The starting design was a helical minibinder of 90 residues, modelled against a FixJ family two-component response regulator from Burkholderiaceae.

Target sequence: MVWFTLVVDDDAAVRTAIAGLLNSLGWDVRLFASGSEVLRSNIISDAACLITDVRMPDVTGVELHDRIVRQGNAVPTIFITAFPTPDLRATLKKDGVVAIFEKPVDANELADCIDQILGKP

Starting design: SPSSAANRTLRRLAERYPKAVVEARRAVAQAYLDNGPSRSTIDSIARDLAEMFKGYPEDAVRELVKAFLKLFFPELTDEEIEEIVDKGYA

Predicted starting complex, target first:
Amino acid sequence: MVWFTLVVDDDAAVRTAIAGLLNSLGWDVRLFASGSEVLRSNIISDAACLITDVRMPDVTGVELHDRIVRQGNAVPTIFITAFPTPDLRATLKKDGVVAIFEKPVDANELADCIDQILGKP
Amino acid sequence: SPSSAANRTLRRLAERYPKAVVEARRAVAQAYLDNGPSRSTIDSIARDLAEMFKGYPEDAVRELVKAFLKLFFPELTDEEIEEIVDKGYA
């Protein structure tokens, strides 16, 4: 069985940096530039964790998470955002959301969060 | 896969140099997250790691830097990685 993480962000630099971190921790990573690409991929139910930007064109990170939950999937979800307002934090207090990080993401805090959710691969 | 080989290298290095692997991972990830993947950032990573680990065997540090460059910048060729690492020790 292959355990992988999903990283969804329309900013290629952020997407690739997070992928490098996760790979260096021993996780296989699948990268997506959009929520629409994730939804078309049919791999969500097999993912150990979703890391997604909040604001994306087309399907937002919040909509992506909501669809995953409606499909009956319990994928731990980490949001990243440039604009972590109190309203956003209140909106994201829901099942399966394990953390919200402000950009630029602190590498140690993200790594610690992944270790807490998933342990070692 | 290239990711698997680099991770095997990091696991082997971590058995002998665990603090170096932890600190290098932190430094590389943070530099990339803060500054993006520009060539100047990549060159700085190699130089900074070479300086940070001056007390370690040079061959081990070179392996460490190469593994992290492969994981964080998968588009780099092995030749480009060798050049970047050599430049960091210049």

The binder's second helix supplied most of the interface, reaching the target helix that runs through Ala17, Leu21 and Ser24, as well as the target segment from Val105 to Asn108. Its first and fourth helices added contacts around target Gly20 to Ser24. Every structure and binding outcome described here was computed, and none was measured. Each trial was built on the incumbent, the best design up to that point, and compared with it.

Trial 1 made the edit Phe72Asn in the binder's fourth helix, where the phenyl ring lay against target Gly20 and Leu21. The modelled interface deteriorated. The variant could not be placed reliably, perhaps because a small amide cannot cover the flat patch that a glycine leaves on a helix.

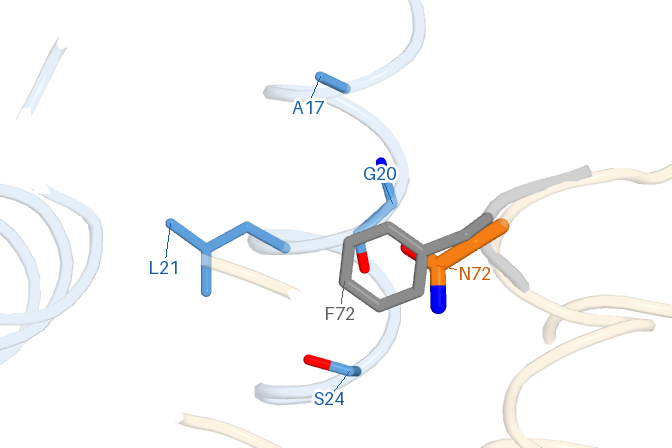
Phe72Asn is overlaid on the incumbent's pose, with the old side chain in gray, the new one in orange, and target Ala17, Gly20, Leu21 and Ser24 in blue. The close-ups each come from a single predicted structure, whose polar contacts are dashed; the description keeps to bonds found in a majority of the models.

Trial 2, Leu71Phe/Phe72His, changed the leucine resting on target Ser24 along with the ring over target Gly20 and Leu21. The pair came out behind in the prediction. Its binding mode was uncertain, and either the added bulk or the more polar ring could have been responsible.

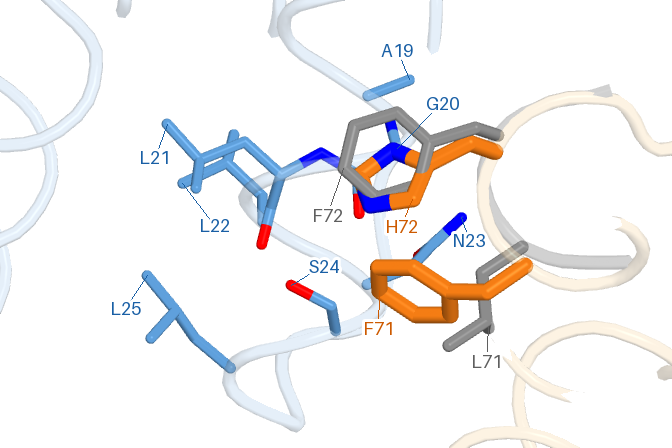
Leu71Phe/Phe72His is overlaid on the incumbent's pose beside target Ala19 to Leu25.

In trial 3, Gln30Tyr replaced a second-helix glutamine that hydrogen-bonded to the backbone of target Val105 and Ala107 and lay against Asp106 and Ala107. The result was a predicted loss, with no dependable pose. A rigid phenol probably could not reproduce the bonds made by the flexible amide.

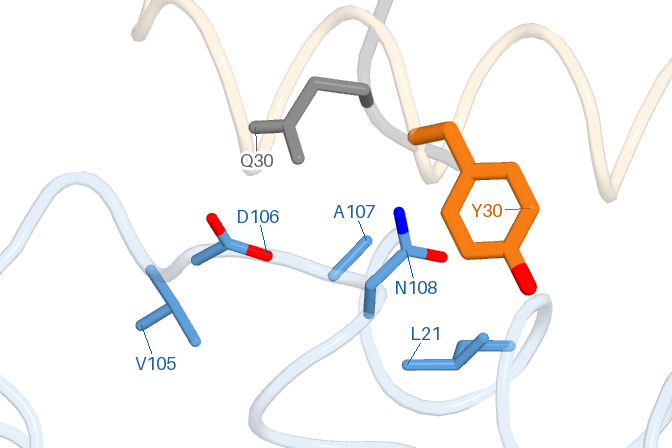
Gln30Tyr is shown with target Leu21 and Val105 to Asn108.

Trial 4, Gln30Val/Phe68Leu, altered the same backbone-binding glutamine and a fourth-helix ring that touched target Ser24. The combination was computed to be unfavorable, and its placement was unresolved. Valine's inability to form side-chain hydrogen bonds offered a plausible cause, although the edits were not separated.

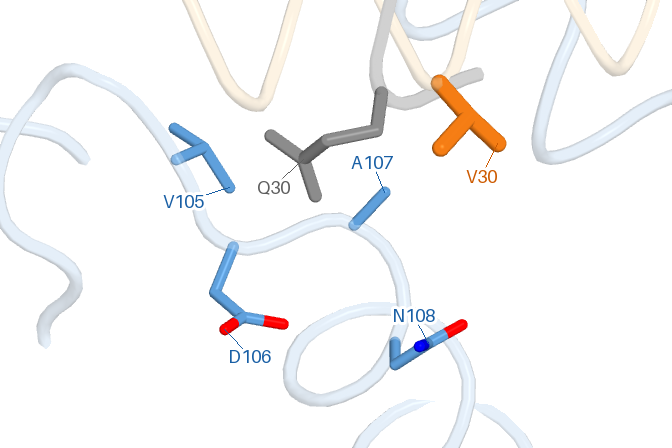
Gln30Val is shown beside target Val105 to Asn108.

Trial 5 introduced Arg25Asp in the second helix. The arginine had stretched across target Leu21, Ser24 and Leu25, hydrogen-bonding to both the side chain and backbone of Ser24. The variant came out behind in the prediction and had no trustworthy pose. Aspartate likely lacked the reach, and it offered no equivalent hydrogen-bond donor.

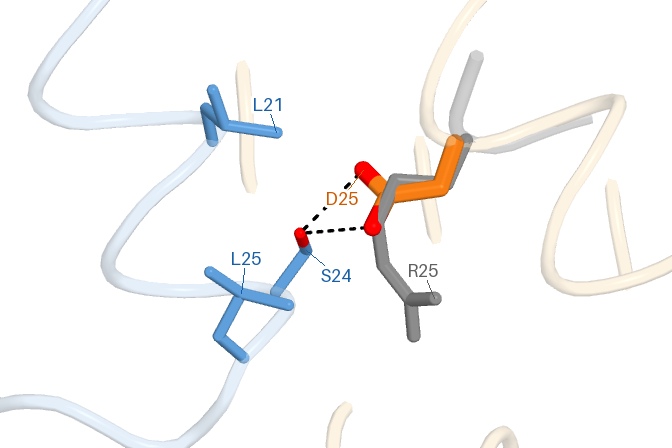
Arg25Asp is shown with target Leu21, Ser24 and Leu25.

Trial 6, Leu33Val/Phe72Tyr, edited a second-helix leucine seated on target Ala17, Val105 and Ala107, together with the ring over target Gly20 and Leu21. A predicted loss followed, and the new contacts could not be assigned. Valine may have left a gap, or the tyrosine hydroxyl may have suited the nonpolar patch poorly.

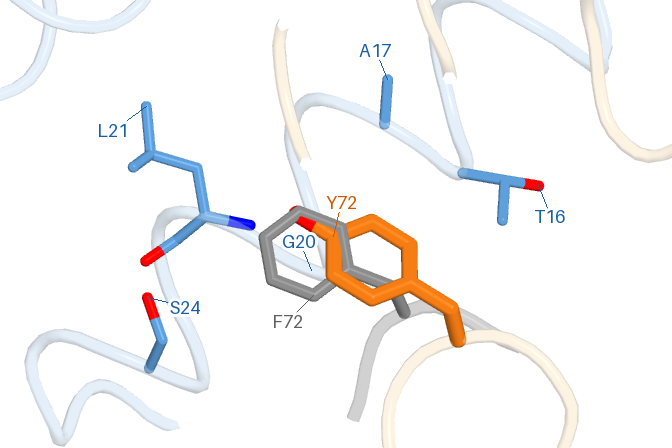
Phe72Tyr is shown near target Ala17, Gly20, Leu21 and Ser24.

In trial 7, Phe72Glu put an acid in place of the ring covering target Gly20 and Leu21. The modelled interface deteriorated, leaving no well-defined pose. Burying a charge against these uncharged residues would presumably be costly.

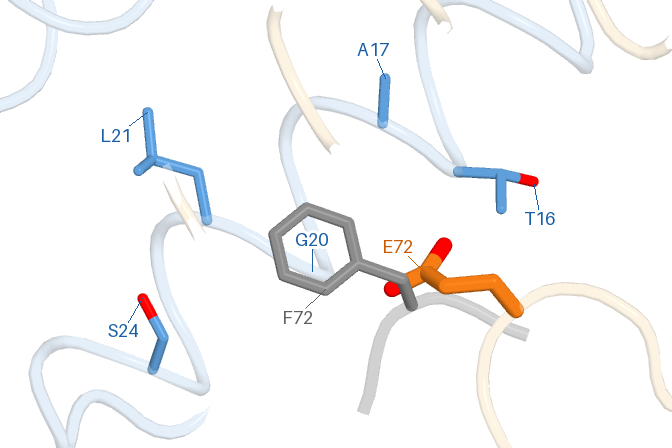
Phe72Glu is shown with target Thr16, Ala17, Gly20, Leu21 and Ser24.

Trial 8, Arg25Phe/Leu71Phe, placed rings at two binder positions that contacted target Ser24, the arginine also reaching target Leu21 and Leu25. This was computed to be unfavorable. No reliable arrangement emerged, so lost hydrogen bonds and crowding around the serine both remained possible explanations.

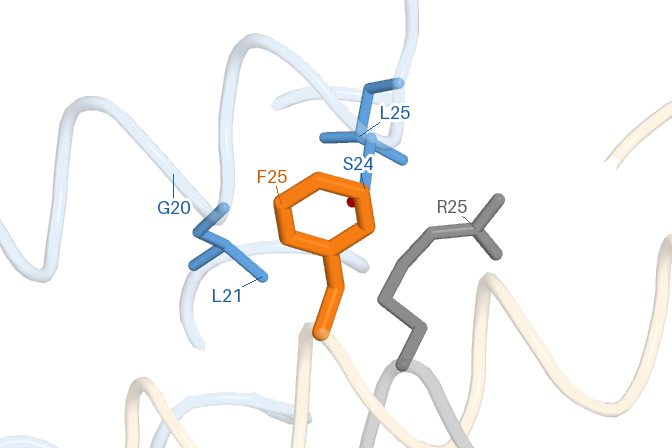
Arg25Phe is shown beside target Gly20, Leu21, Ser24 and Leu25.

Trial 9 made Tyr32Val/Leu33Lys in the second helix. The tyrosine had covered target Ala13, Thr16 and Ala17, and the leucine target Ala17, Val105 and Ala107. The pair came out behind in the prediction, with its position on the target in doubt. Reduced coverage or a charge among nonpolar residues could each have contributed.

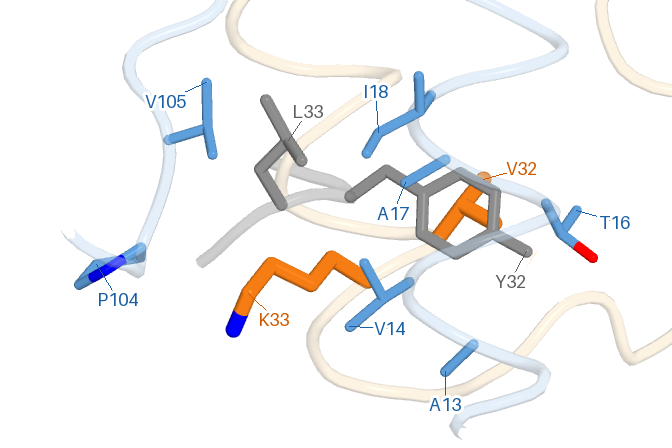
Tyr32Val/Leu33Lys is shown with target Ala13, Thr16, Ala17 and Val105.

Trial 10, Leu33Phe, exchanged the leucine on target Ala17, Val105 and Ala107 for an aromatic residue. The modelled interface improved greatly, and the variant became the incumbent. Binder Phe33 kept those contacts and also reached target Ile18 and Leu21. The ring appeared to fill a hydrophobic recess between the target's helix and loop that leucine had only partly occupied.

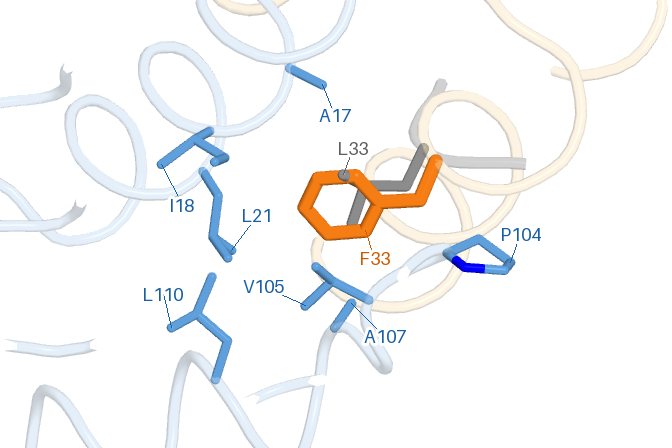
Leu33Phe is shown among target Ala17, Ile18, Leu21, Val105 and Ala107.

Trial 11 made Asn7Gln in the first helix, where the asparagine hydrogen-bonded to the backbone of target Asn23. The predicted gain was large, and the edit was carried forward with Leu33Phe. Binder Gln7 retained that bond, lay against target Asn23 and also bonded to the backbone of target Trp27. The extra methylene probably gave the amide the reach to bridge these sites.

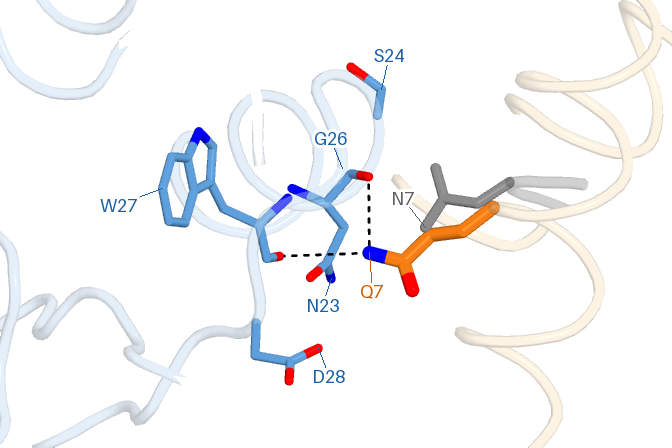
Asn7Gln is shown with target Asn23, Ser24, Gly26, Trp27 and Asp28.

In trial 12, Val22Asp changed a second-helix residue with no persistent target contact. The prediction was essentially unchanged, and the incumbent stayed. Binder Asp22 likewise made no lasting contact. Elsewhere, binder Arg26 gained a salt bridge to target Asp112, while binder Phe33 and Pro37 lost touch with target Leu21 and Ala13, respectively. These shifts may have offset one another.

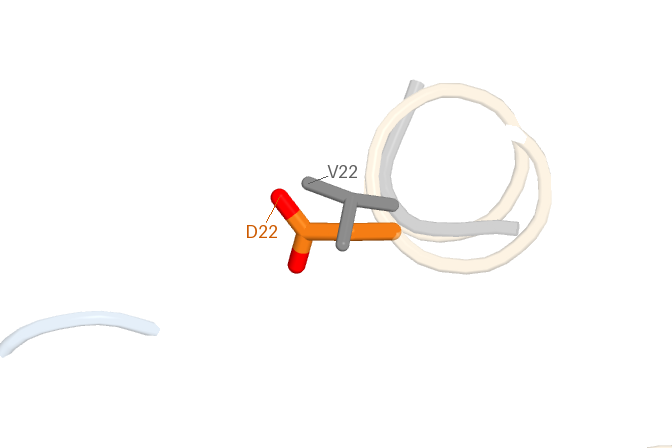
Val22Asp is shown with no target residue near enough to be drawn.

Trial 13, Phe72Thr, substituted a short, branched residue for the ring on target Gly20 and Leu21. The modelled interface deteriorated sharply, and the binder could no longer be positioned with confidence. As with asparagine and glutamate, the likely cause was the loss of a broad nonpolar surface.

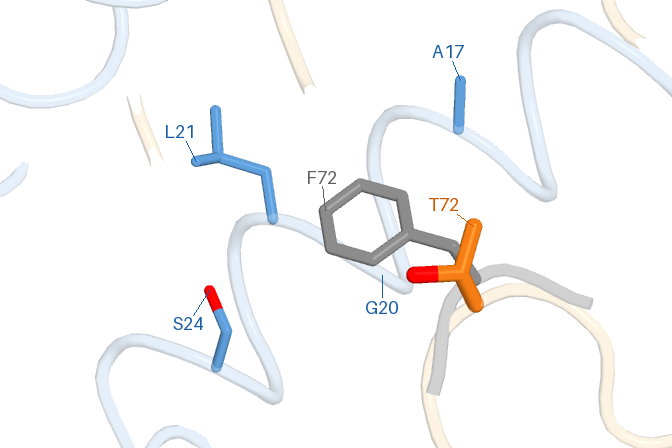
Phe72Thr is overlaid on the incumbent's pose near target Ala17, Gly20, Leu21 and Ser24.

Trial 14, Phe33Tyr/Phe72Val, changed the ring seated among target Ala17, Ile18, Leu21, Val105 and Ala107 and the ring over target Gly20 and Leu21. It came out far behind in the prediction, without a credible pose. A buried hydroxyl, an undersized valine or both may have been the cause.

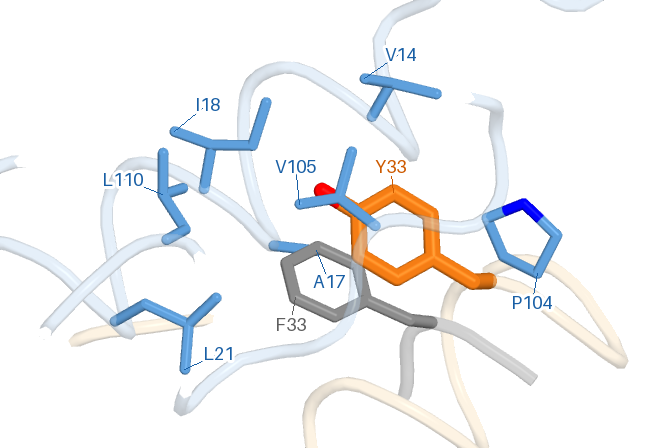
Phe33Tyr is shown among target Ala17, Ile18, Leu21, Val105 and Leu110.

Trial 15 introduced Asp34Tyr at a second-helix position that only grazed target Pro104. The edit was computed to be unfavorable. Binder Tyr34 settled against the proline, but binder Gln30 lost its hydrogen bond to the backbone of target Val105. The added packing apparently did not make up for that bond.

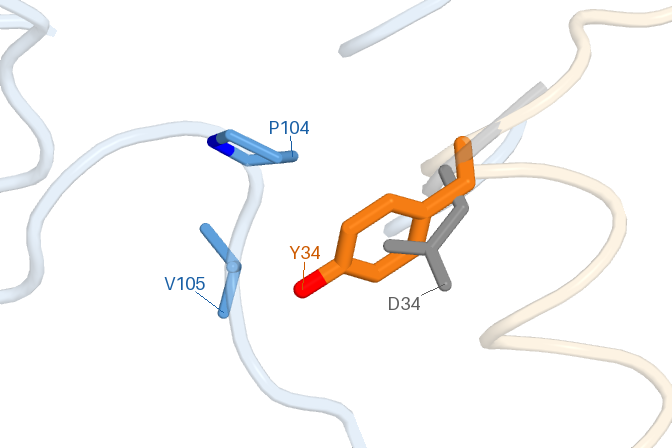
Asp34Tyr is shown beside target Pro104 and Val105.

Trial 16, Gln30Phe/Phe33Trp, replaced the glutamine bonded to the backbone of target Val105 and Ala107 and the ring in the adjacent recess. The predicted loss was large. Binder Phe30 merely brushed target Asp106, while binder Trp33 lay on target Val14, Ala17, Lys103 and Pro104. Binder Arg26 traded its contact with target Asn108 for a salt bridge to Asp106, and binder Tyr32 left target Ala13. The indole may have been too large for the recess, but its effect could not be separated from the missing hydrogen bonds.

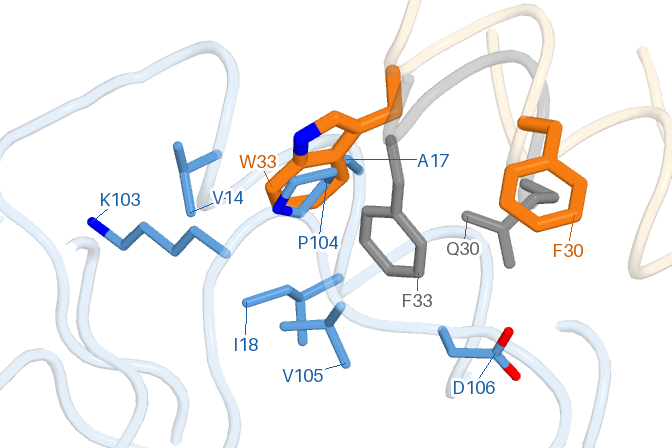
Gln30Phe/Phe33Trp is shown with target Val14, Ala17, Ile18 and Lys103 to Asp106.

Trial 17, Val22Asp/Phe68Leu, edited the valine that lacked a stable target contact and the ring resting on target Ser24. The pair came out ahead in the prediction, and both edits were kept. Binder Asp22 still had no regular target partner, and binder Leu68 only skimmed target Ser24. Binder Arg26, however, now lay on target Ala111 and formed salt bridges with Asp112 and Asp115, while binder Phe33 lost contact with target Leu21. Since Val22Asp alone had been neutral, Phe68Leu seemed to contribute, possibly only in its company. Contacts at the edited positions did not explain the gain, which may have arisen indirectly through the arginine.

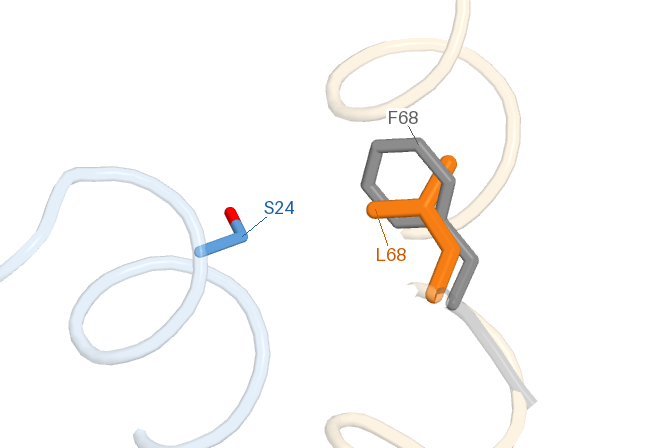
Phe68Leu is shown beside target Ser24.

The best design overall carried Asn7Gln/Val22Asp/Leu33Phe/Phe68Leu. It came out far ahead of the start in the prediction, and its interface was modelled with confidence.

Final design: SPSSAAQRTLRRLAERYPKAVDEARRAVAQAYFDNGPSRSTIDSIARDLAEMFKGYPEDAVRELVKALLKLFFPELTDEEIEEIVDKGYA

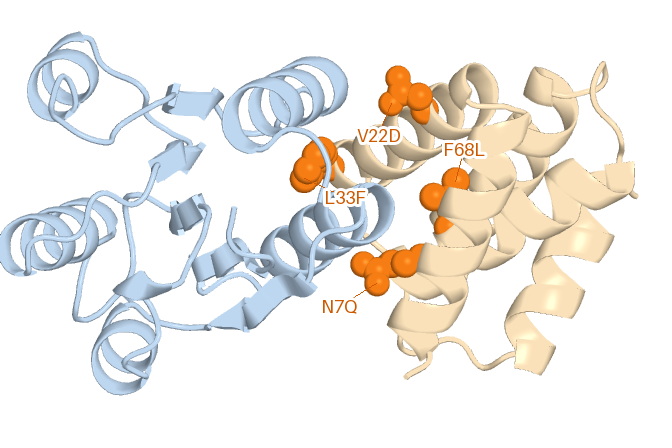
The whole final complex is shown with the target in pale blue, the binder in pale orange and the side chains that differ from the start as orange spheres.

Against this target, the predictions favored a binder with two phenylalanine anchors: Phe33 in the recess lined by target Ala17, Ile18, Val105, Ala107 and Leu110, and Phe72 over target Gly20 and Leu21. Binder Ala29, Tyr32 and Leu71 extended the packing, although none was edited alone. Around this core, the predictions favored long polar side chains able to reach the target backbone, namely binder Gln7 at target Asn23 and Trp27, binder Arg25 at target Ser24, and binder Gln30 at target Val105 and Ala107. In the best model, binder Arg26 also supplied a positive charge opposite target Asp112 and Asp115, with Asp22 and the smaller Leu68 present together on the binder. The predictions argued against small polar or acidic residues at binder position 72, an acid at 25, aromatic replacements at 30, and added bulk at 34 that cost a neighboring hydrogen bond.